User: The target is a DUF2218 domain-containing protein from Donghicola, and the binder is a nanobody.

Target: MKTFTIFRTDNASRYLQQLCKHFQHKTEVVFTATEGRCVFDVATAQMIAGDDLLKVTIEAEDAAGLERGQNVIWKHLERFAFRESLPAPDWQIV

Starting design: QVQLQESGGGLVQAGGSLRLSCAASGRIDSDYVMGWFRQAPGKEREFVATVDWDYGSTVYADFVKGRFTLSRDNAKNMVYLQMNSLKPEDTAVYYCGAIDALNPKLASNKDNYWGQGTQVTVSS

Predicted structure:
Amino acid sequence: MKTFTIFRTDNASRYLQQLCKHFQHKTEVVFTATEGRCVFDVATAQMIAGDDLLKVTIEAEDAAGLERGQNVIWKHLERFAFRESLPAPDWQIV
Amino acid sequence: QVQLQESGGGLVQAGGSLRLSCAASGRIDSDYVMGWFRQAPGKEREFVATVDWDYGSTVYADFVKGRFTLSRDNAKNMVYLQMNSLKPEDTAVYYCGAIDALNPKLASNKDNYWGQGTQVTVSS
């Protein structure tokens, strides 16, 4: 099962790196300034940062893992993006 | 540094209802979800329902099928599991847990937090 969302922000690379740095202490993470991948037990998160957008893709084998990946990534991103009010994500099926 | 205390377990006939309560003390880190897990004799502890403490979104195991409702009261630091239409196969010790949201295979890890459990027994 695979979903994605796009956040409109000029700070996409900063948020990508903050997310990846946070999770690298817990799991396998590979990232650059513009691409990131975090492999968790229940889901895999992939991120692509452009100049004005951050694309986040969550992949999981079941609905429970998918929803956890979505919620935990959003919860951390919302906290990192405290200077702006990002709208709650609208996850789209791939 | 979080402590969890369950209550509300007991004996109930099939088709009946119970409401489990969990009081949390201390801070729950944003890497954790809170909720209910259960363990029947001779089986591994399994996920029942979790809630994201900050956003209130809930995830239920497939076997719940709308029979259980998880809720929270942030002011009282409480999580509740309303269990309806109970079946004998729901018989288990129910644990309130704060567990790593994305890495449940690490659940046997000492970093997770569990209550002592409350017994739910559903008679036929």

How does the design sit on the target?

Reply: All structures and effects here come from computation, with no experimental measurement. Numbering is sequential along each chain and follows no antibody scheme.

In CDR1, S30 contacts target K75 and R79, while D31 reaches target H22, H76 and K26. CDR2 lies along a target helix, where binder D52 forms a salt bridge with K75. In CDR3, D100 pairs with target K26, and L102 fills a largely hydrophobic patch while its backbone hydrogen-bonds to the target loop at D41 and V42.

User: What does S30D+A101S do?

Reply: Binder S30 rests against target K75, hydrogen-bonds to it through the backbone, and also bonds to R79. Binder A101, in CDR3, only grazes target V42, R68 and V72. Predicted affinity decreases relative to the start. No reliable pose emerges, and neither mutation can be singled out.

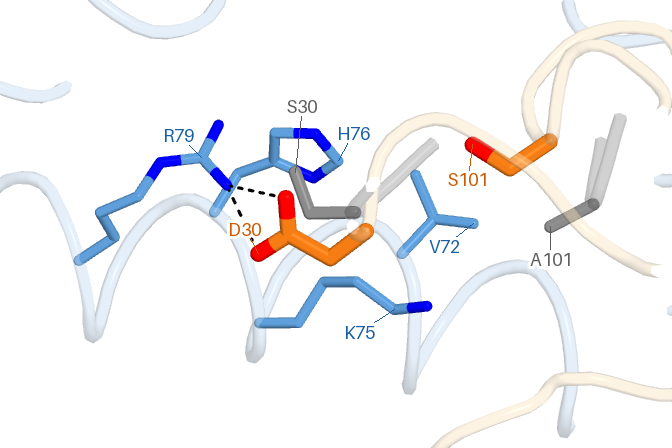
S30D+A101S near target V72, K75, H76 and R79, with old side chains gray, new ones orange and target residues blue. Throughout, dashed lines are the polar contacts of just the one model drawn; a bond that most other predictions lack is treated as absent in the text.

User: And S30D+D31H?

Reply: Alongside S30, this changes D31, which hydrogen-bonds to target H22 and H76 and forms a salt bridge with K26. The variant underperforms in silico, with its placement uncertain. Moving the carboxylate one position along may spoil those pairings.

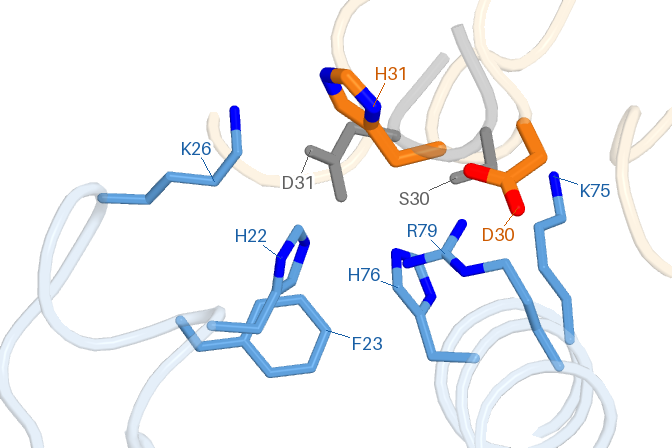
S30D+D31H, overlaid on the earlier pose, with target H22, K26, K75, H76 and R79.

User: What about Y55D+N103K?

Reply: Y55 in CDR2 leans on target K75 and hydrogen-bonds to E78. N103 in CDR3 touches target F40 and D41, bonding to the latter's backbone. The predicted effect is negative. Without a dependable structure, lost ring packing and repulsion from target K26 are only possibilities.

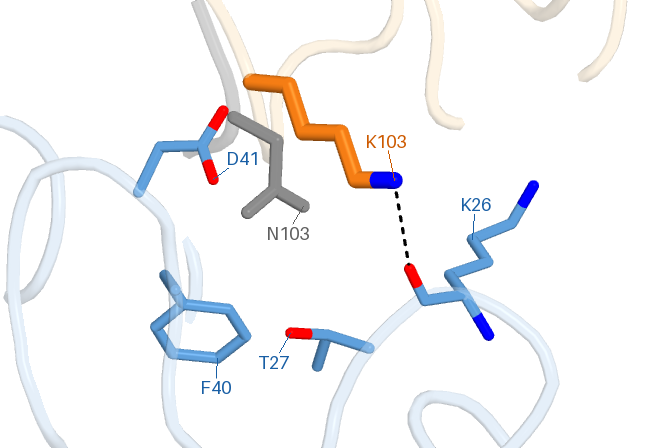
N103K beside target K26, T27, F40 and D41.

User: How does L102V fare?

Reply: The leucine contacts target F23, F40, V42, R68 and V72. Predicted affinity is essentially unchanged, so the start remains the incumbent. Valine sits against target F23, K26, T27 and F40, keeping the backbone bond to D41 but not V42. Binder D31 gains a salt bridge with target R79, so gains may offset losses.

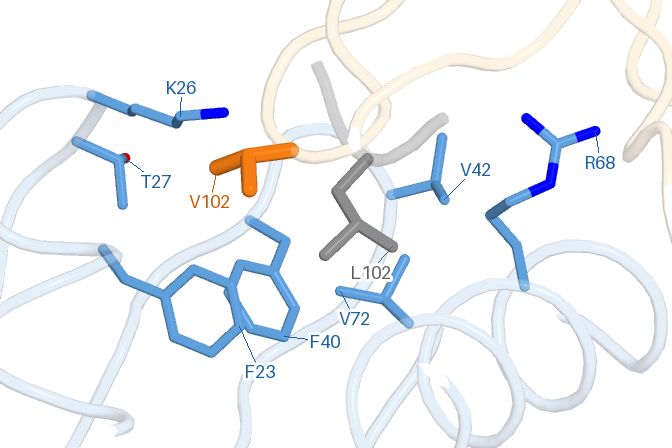
L102V among target F23, K26, T27, F40, V42, R68 and V72.

User: What happens with T58V+L102Y?

Reply: T58 in CDR2 merely brushes target E67, while L102 occupies the hydrophobic patch. The variant is about level in silico and is not kept. Tyrosine retains target F23, F40 and V72 and adds hydrogen bonds to H22 and H76, but binder D31 and D100 lose their salt bridges with target K26, possibly an even trade.

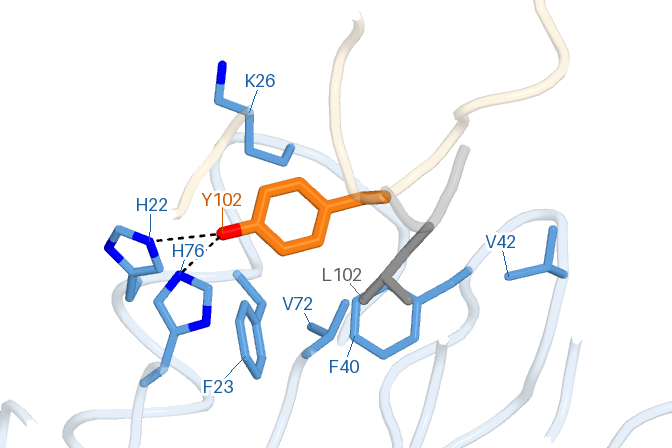
L102Y with target H22, F23, K26, F40, V72 and H76.

User: And D52N+L102I?

Reply: Binder D52 pairs with target K75, and L102 lies against the patch around target F23 and F40. The combination is expected to reduce affinity, and its pose is unresolved. Since position 102 tolerates valine, the lost charge is the likelier cause, though it is not isolated.

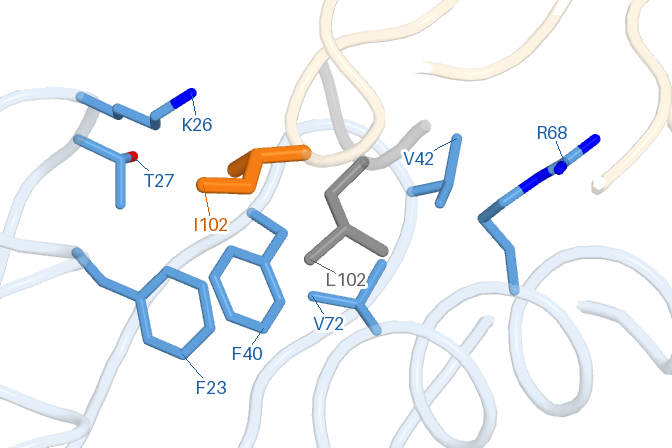
L102I amid target F23, F40, V42, R68 and V72.

User: What comes of Y55F+K105R?

Reply: Binder Y55 contacts target K75 and E78, while K105 in CDR3 rests on target D41 and makes a backbone hydrogen bond to it. Predicted affinity decreases. Both mutations are conservative, and there are no trustworthy contacts to explain the decline.

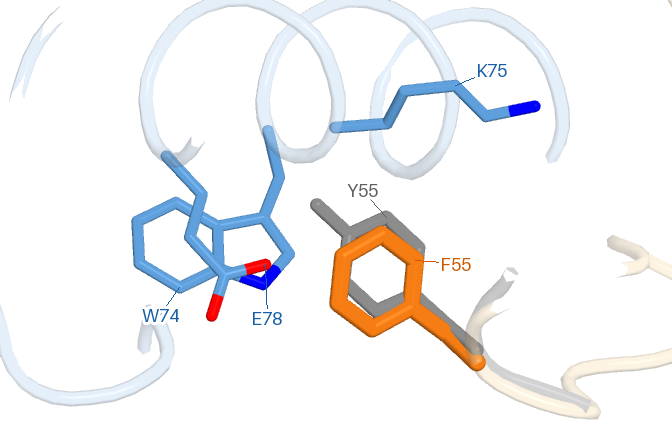
Y55F, superimposed on the earlier pose, near target W74, K75 and E78.

User: What about S57T?

Reply: S57 in CDR2 hydrogen-bonds to target N71. The modelled interface improves, making this variant the incumbent. Threonine gives up that bond and settles against target E67, suggesting that its extra methyl provides useful packing along the helix.

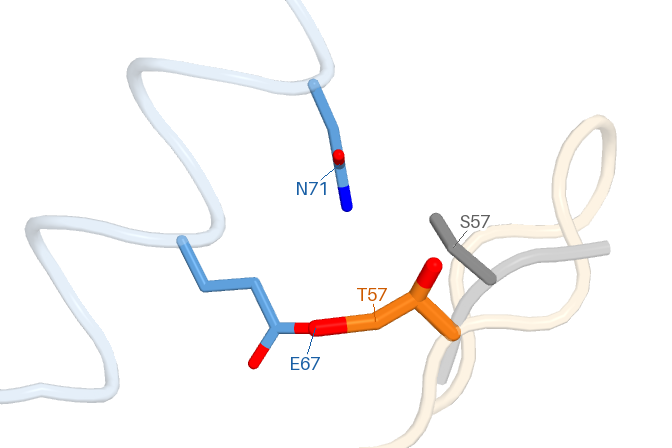
S57T beside target E67 and N71.

User: How does T50L do on that background?

Reply: T50 in CDR2 hydrogen-bonds to target R68. Predicted affinity decreases sharply, and no convincing pose remains. Leucine has no hydroxyl and is bulkier, so it may both deprive the arginine of a partner and crowd it.

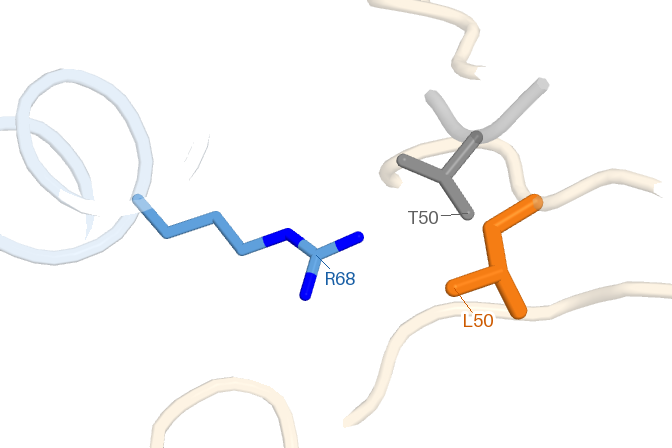
T50L next to target R68.

User: And P104D?

Reply: P104 in CDR3 nestles against target D41 and V42. The predicted effect is negative. The new geometry is uncertain, but aspartate would replace a rigid, nonpolar ring with a charge that target D41 could repel.

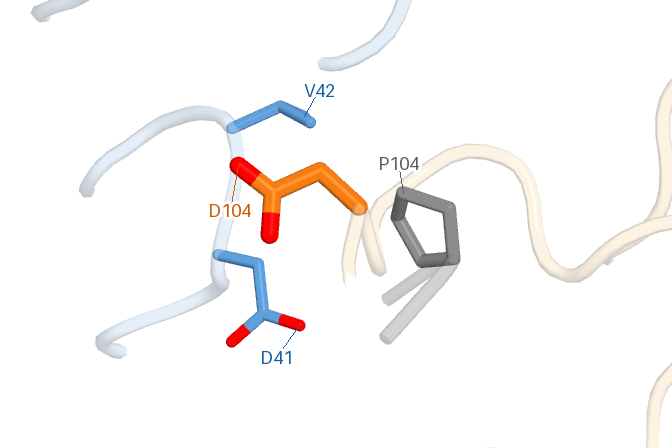
P104D alongside target D41 and V42.

User: What does A101S+L106M do?

Reply: In the incumbent, these CDR3 residues make backbone hydrogen bonds, A101 to target R68 and L106 to target D41. The variant underperforms badly in silico and cannot be placed reliably. A101S has now appeared in two losing pairs, which casts suspicion on it without isolating it.

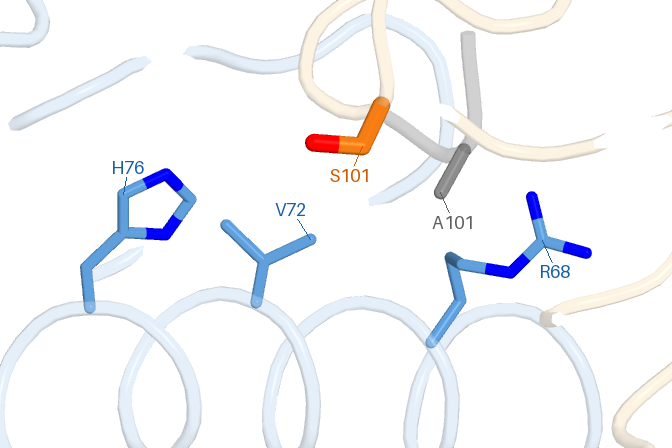
A101S near target R68, V72 and H76.

User: And P104V+L106S?

Reply: Binder P104 touches target D41 and V42, and L106 has its backbone bond to D41. The modelled interface deteriorates. Valine makes a backbone bond to target D41, which serine scarcely reaches. Binder Y55, D100 and L102 lose their bonds to target E78, K26 and V42 respectively, so reshaping this loop may shift the wider interface.

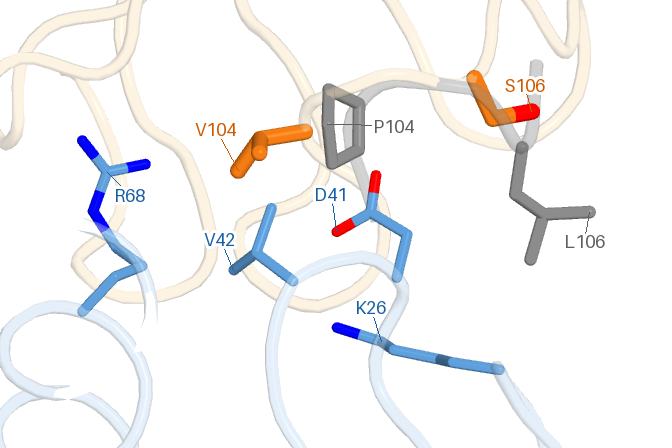
P104V+L106S with target K26, D41, V42 and R68.

User: What is the effect of D31T?

Reply: Binder D31 still bonds to target H22 and H76 and pairs with K26. The mutation is expected to reduce affinity greatly. No credible pose results, but a neutral, branched threonine probably cannot serve these partners as a carboxylate does.

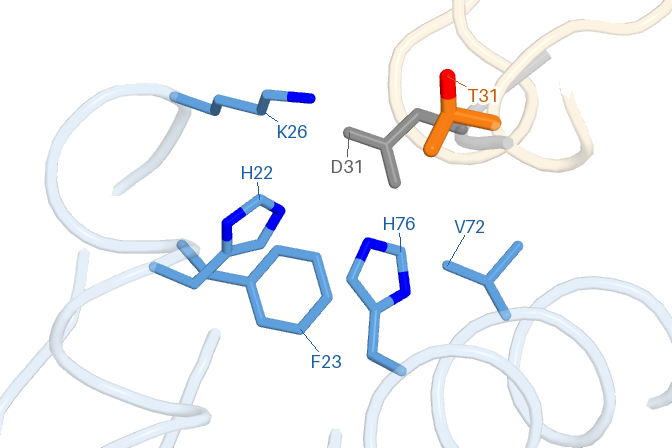
D31T facing target H22, F23, K26, V72 and H76.

User: How about D31N?

Reply: The same contacts with target H22, H76 and K26 are at stake. The predicted effect is strongly negative, again without a settled pose. Asparagine nearly matches aspartate in shape, which points to a need for the charge or for both accepting oxygens.

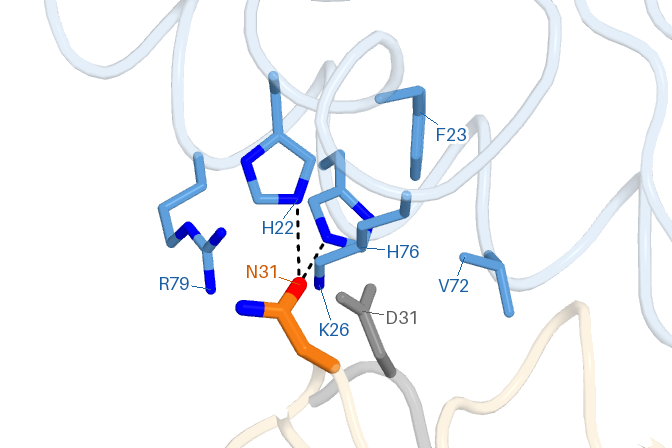
D31N facing target H22, K26, H76 and R79.

User: What happens with S30I?

Reply: In the incumbent, S30 makes just a backbone hydrogen bond to target K75. Predicted affinity increases substantially, and S30I joins S57T in the incumbent. Isoleucine lies across target K75, H76 and R79, probably exploiting the nonpolar stems of lysine and arginine. Binder D29 gains a salt bridge with target R79, and binder A101 and L102 gain packing on target V72 and F23 respectively, although Y55 loses its bond to target E78.

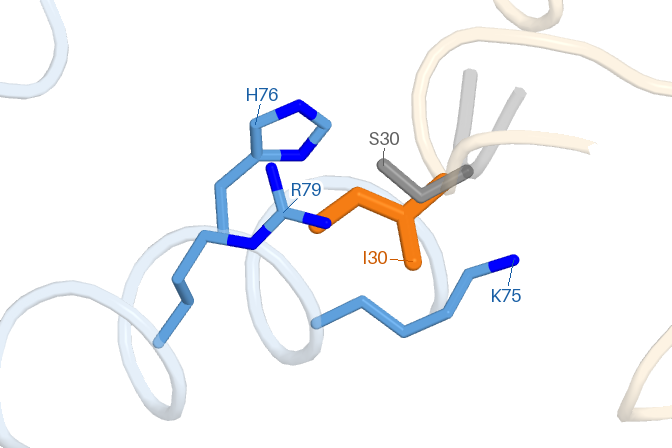
S30I against target K75, H76 and R79.

User: And L102N?

Reply: Binder L102 contacts target F23, F40, V42, R68 and V72. Predicted affinity decreases steeply, leaving no clear pose. Asparagine is close to leucine in size, so the likely cost is burying a polar amide against the phenylalanines.

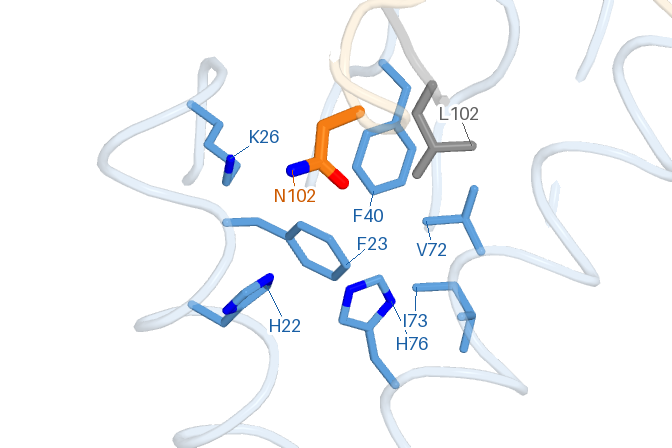
L102N among target H22, F23, F40, V72 and H76.

User: What about T57D+L102V?

Reply: Binder T57 touches target A64 and E67, hydrogen-bonds to E67 and makes a backbone bond to R68, while L102 fills its usual patch. The variant outperforms the incumbent in silico and replaces it. Aspartate forms a salt bridge with target R68 and a hydrogen bond with N71, despite lying against the like-charged E67. Valine again meets target F23, K26, T27 and F40. L102V alone is neutral on the starting design, hinting that aspartate drives the gain, but the background differs and the two may cooperate.

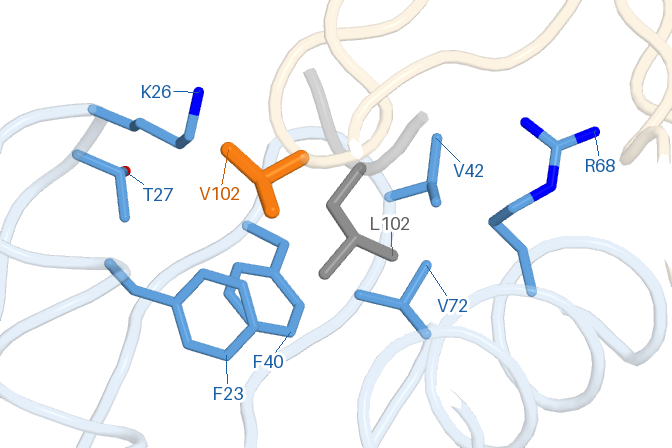
L102V with target F23, K26, T27, F40, V42, R68 and V72.

User: How does Y55W fare?

Reply: Binder Y55 now lies against target N71, W74 and K75 and hydrogen-bonds to W74. The modelled interface deteriorates, so tyrosine stays. Tryptophan still touches target N71 and W74 but loses the hydrogen bond and the K75 contact, which plausibly accounts for the drop.

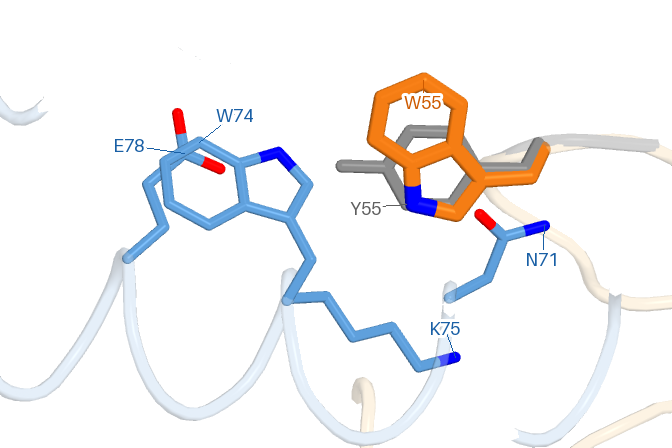
Y55W beside target N71, W74, K75 and E78.

User: Which design comes out best overall?

Reply: The one carrying S30I+S57D+L102V, with position 57 reached by way of threonine. It far outperforms the start in silico, and its interface is predicted with confidence.

Final design: QVQLQESGGGLVQAGGSLRLSCAASGRIDIDYVMGWFRQAPGKEREFVATVDWDYGDTVYADFVKGRFTLSRDNAKNMVYLQMNSLKPEDTAVYYCGAIDAVNPKLASNKDNYWGQGTQVTVSS

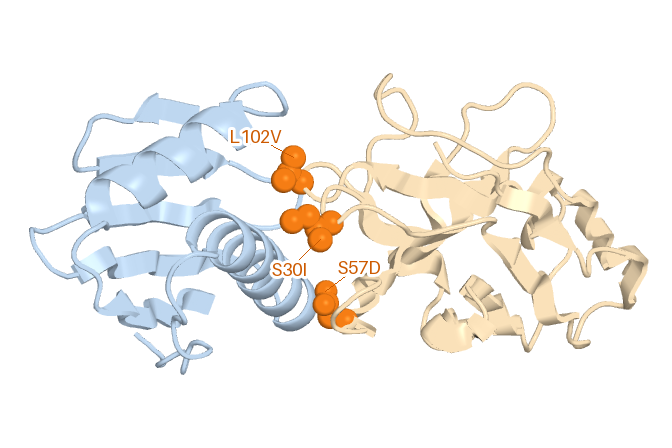
The final complex, with the target pale blue, the binder pale orange and side chains that differ from the start as orange spheres.

User: What does this target want from a binder?

Reply: The predictions favor nonpolar contacts flanked by carboxylates that meet the target's basic residues and histidines. In CDR1, that means isoleucine at 30 across target K75, H76 and R79, with D29 pairing with target R79 and D31 bonding to target H22 and H76. In CDR2, they favor T50 and D57 around target R68, D52 opposite target K75, and tyrosine at 55 against target W74. In CDR3, position 102 suits a hydrophobic side chain on target F23 and F40 with its backbone bonded to D41, supported by D100 at target K26 and P104 on the target loop.

The clearest things to avoid are neutralizing D31, putting leucine at 50 and placing a small polar amide at 102. Aspartate at 104 and tryptophan at 55 are also predicted to reduce affinity.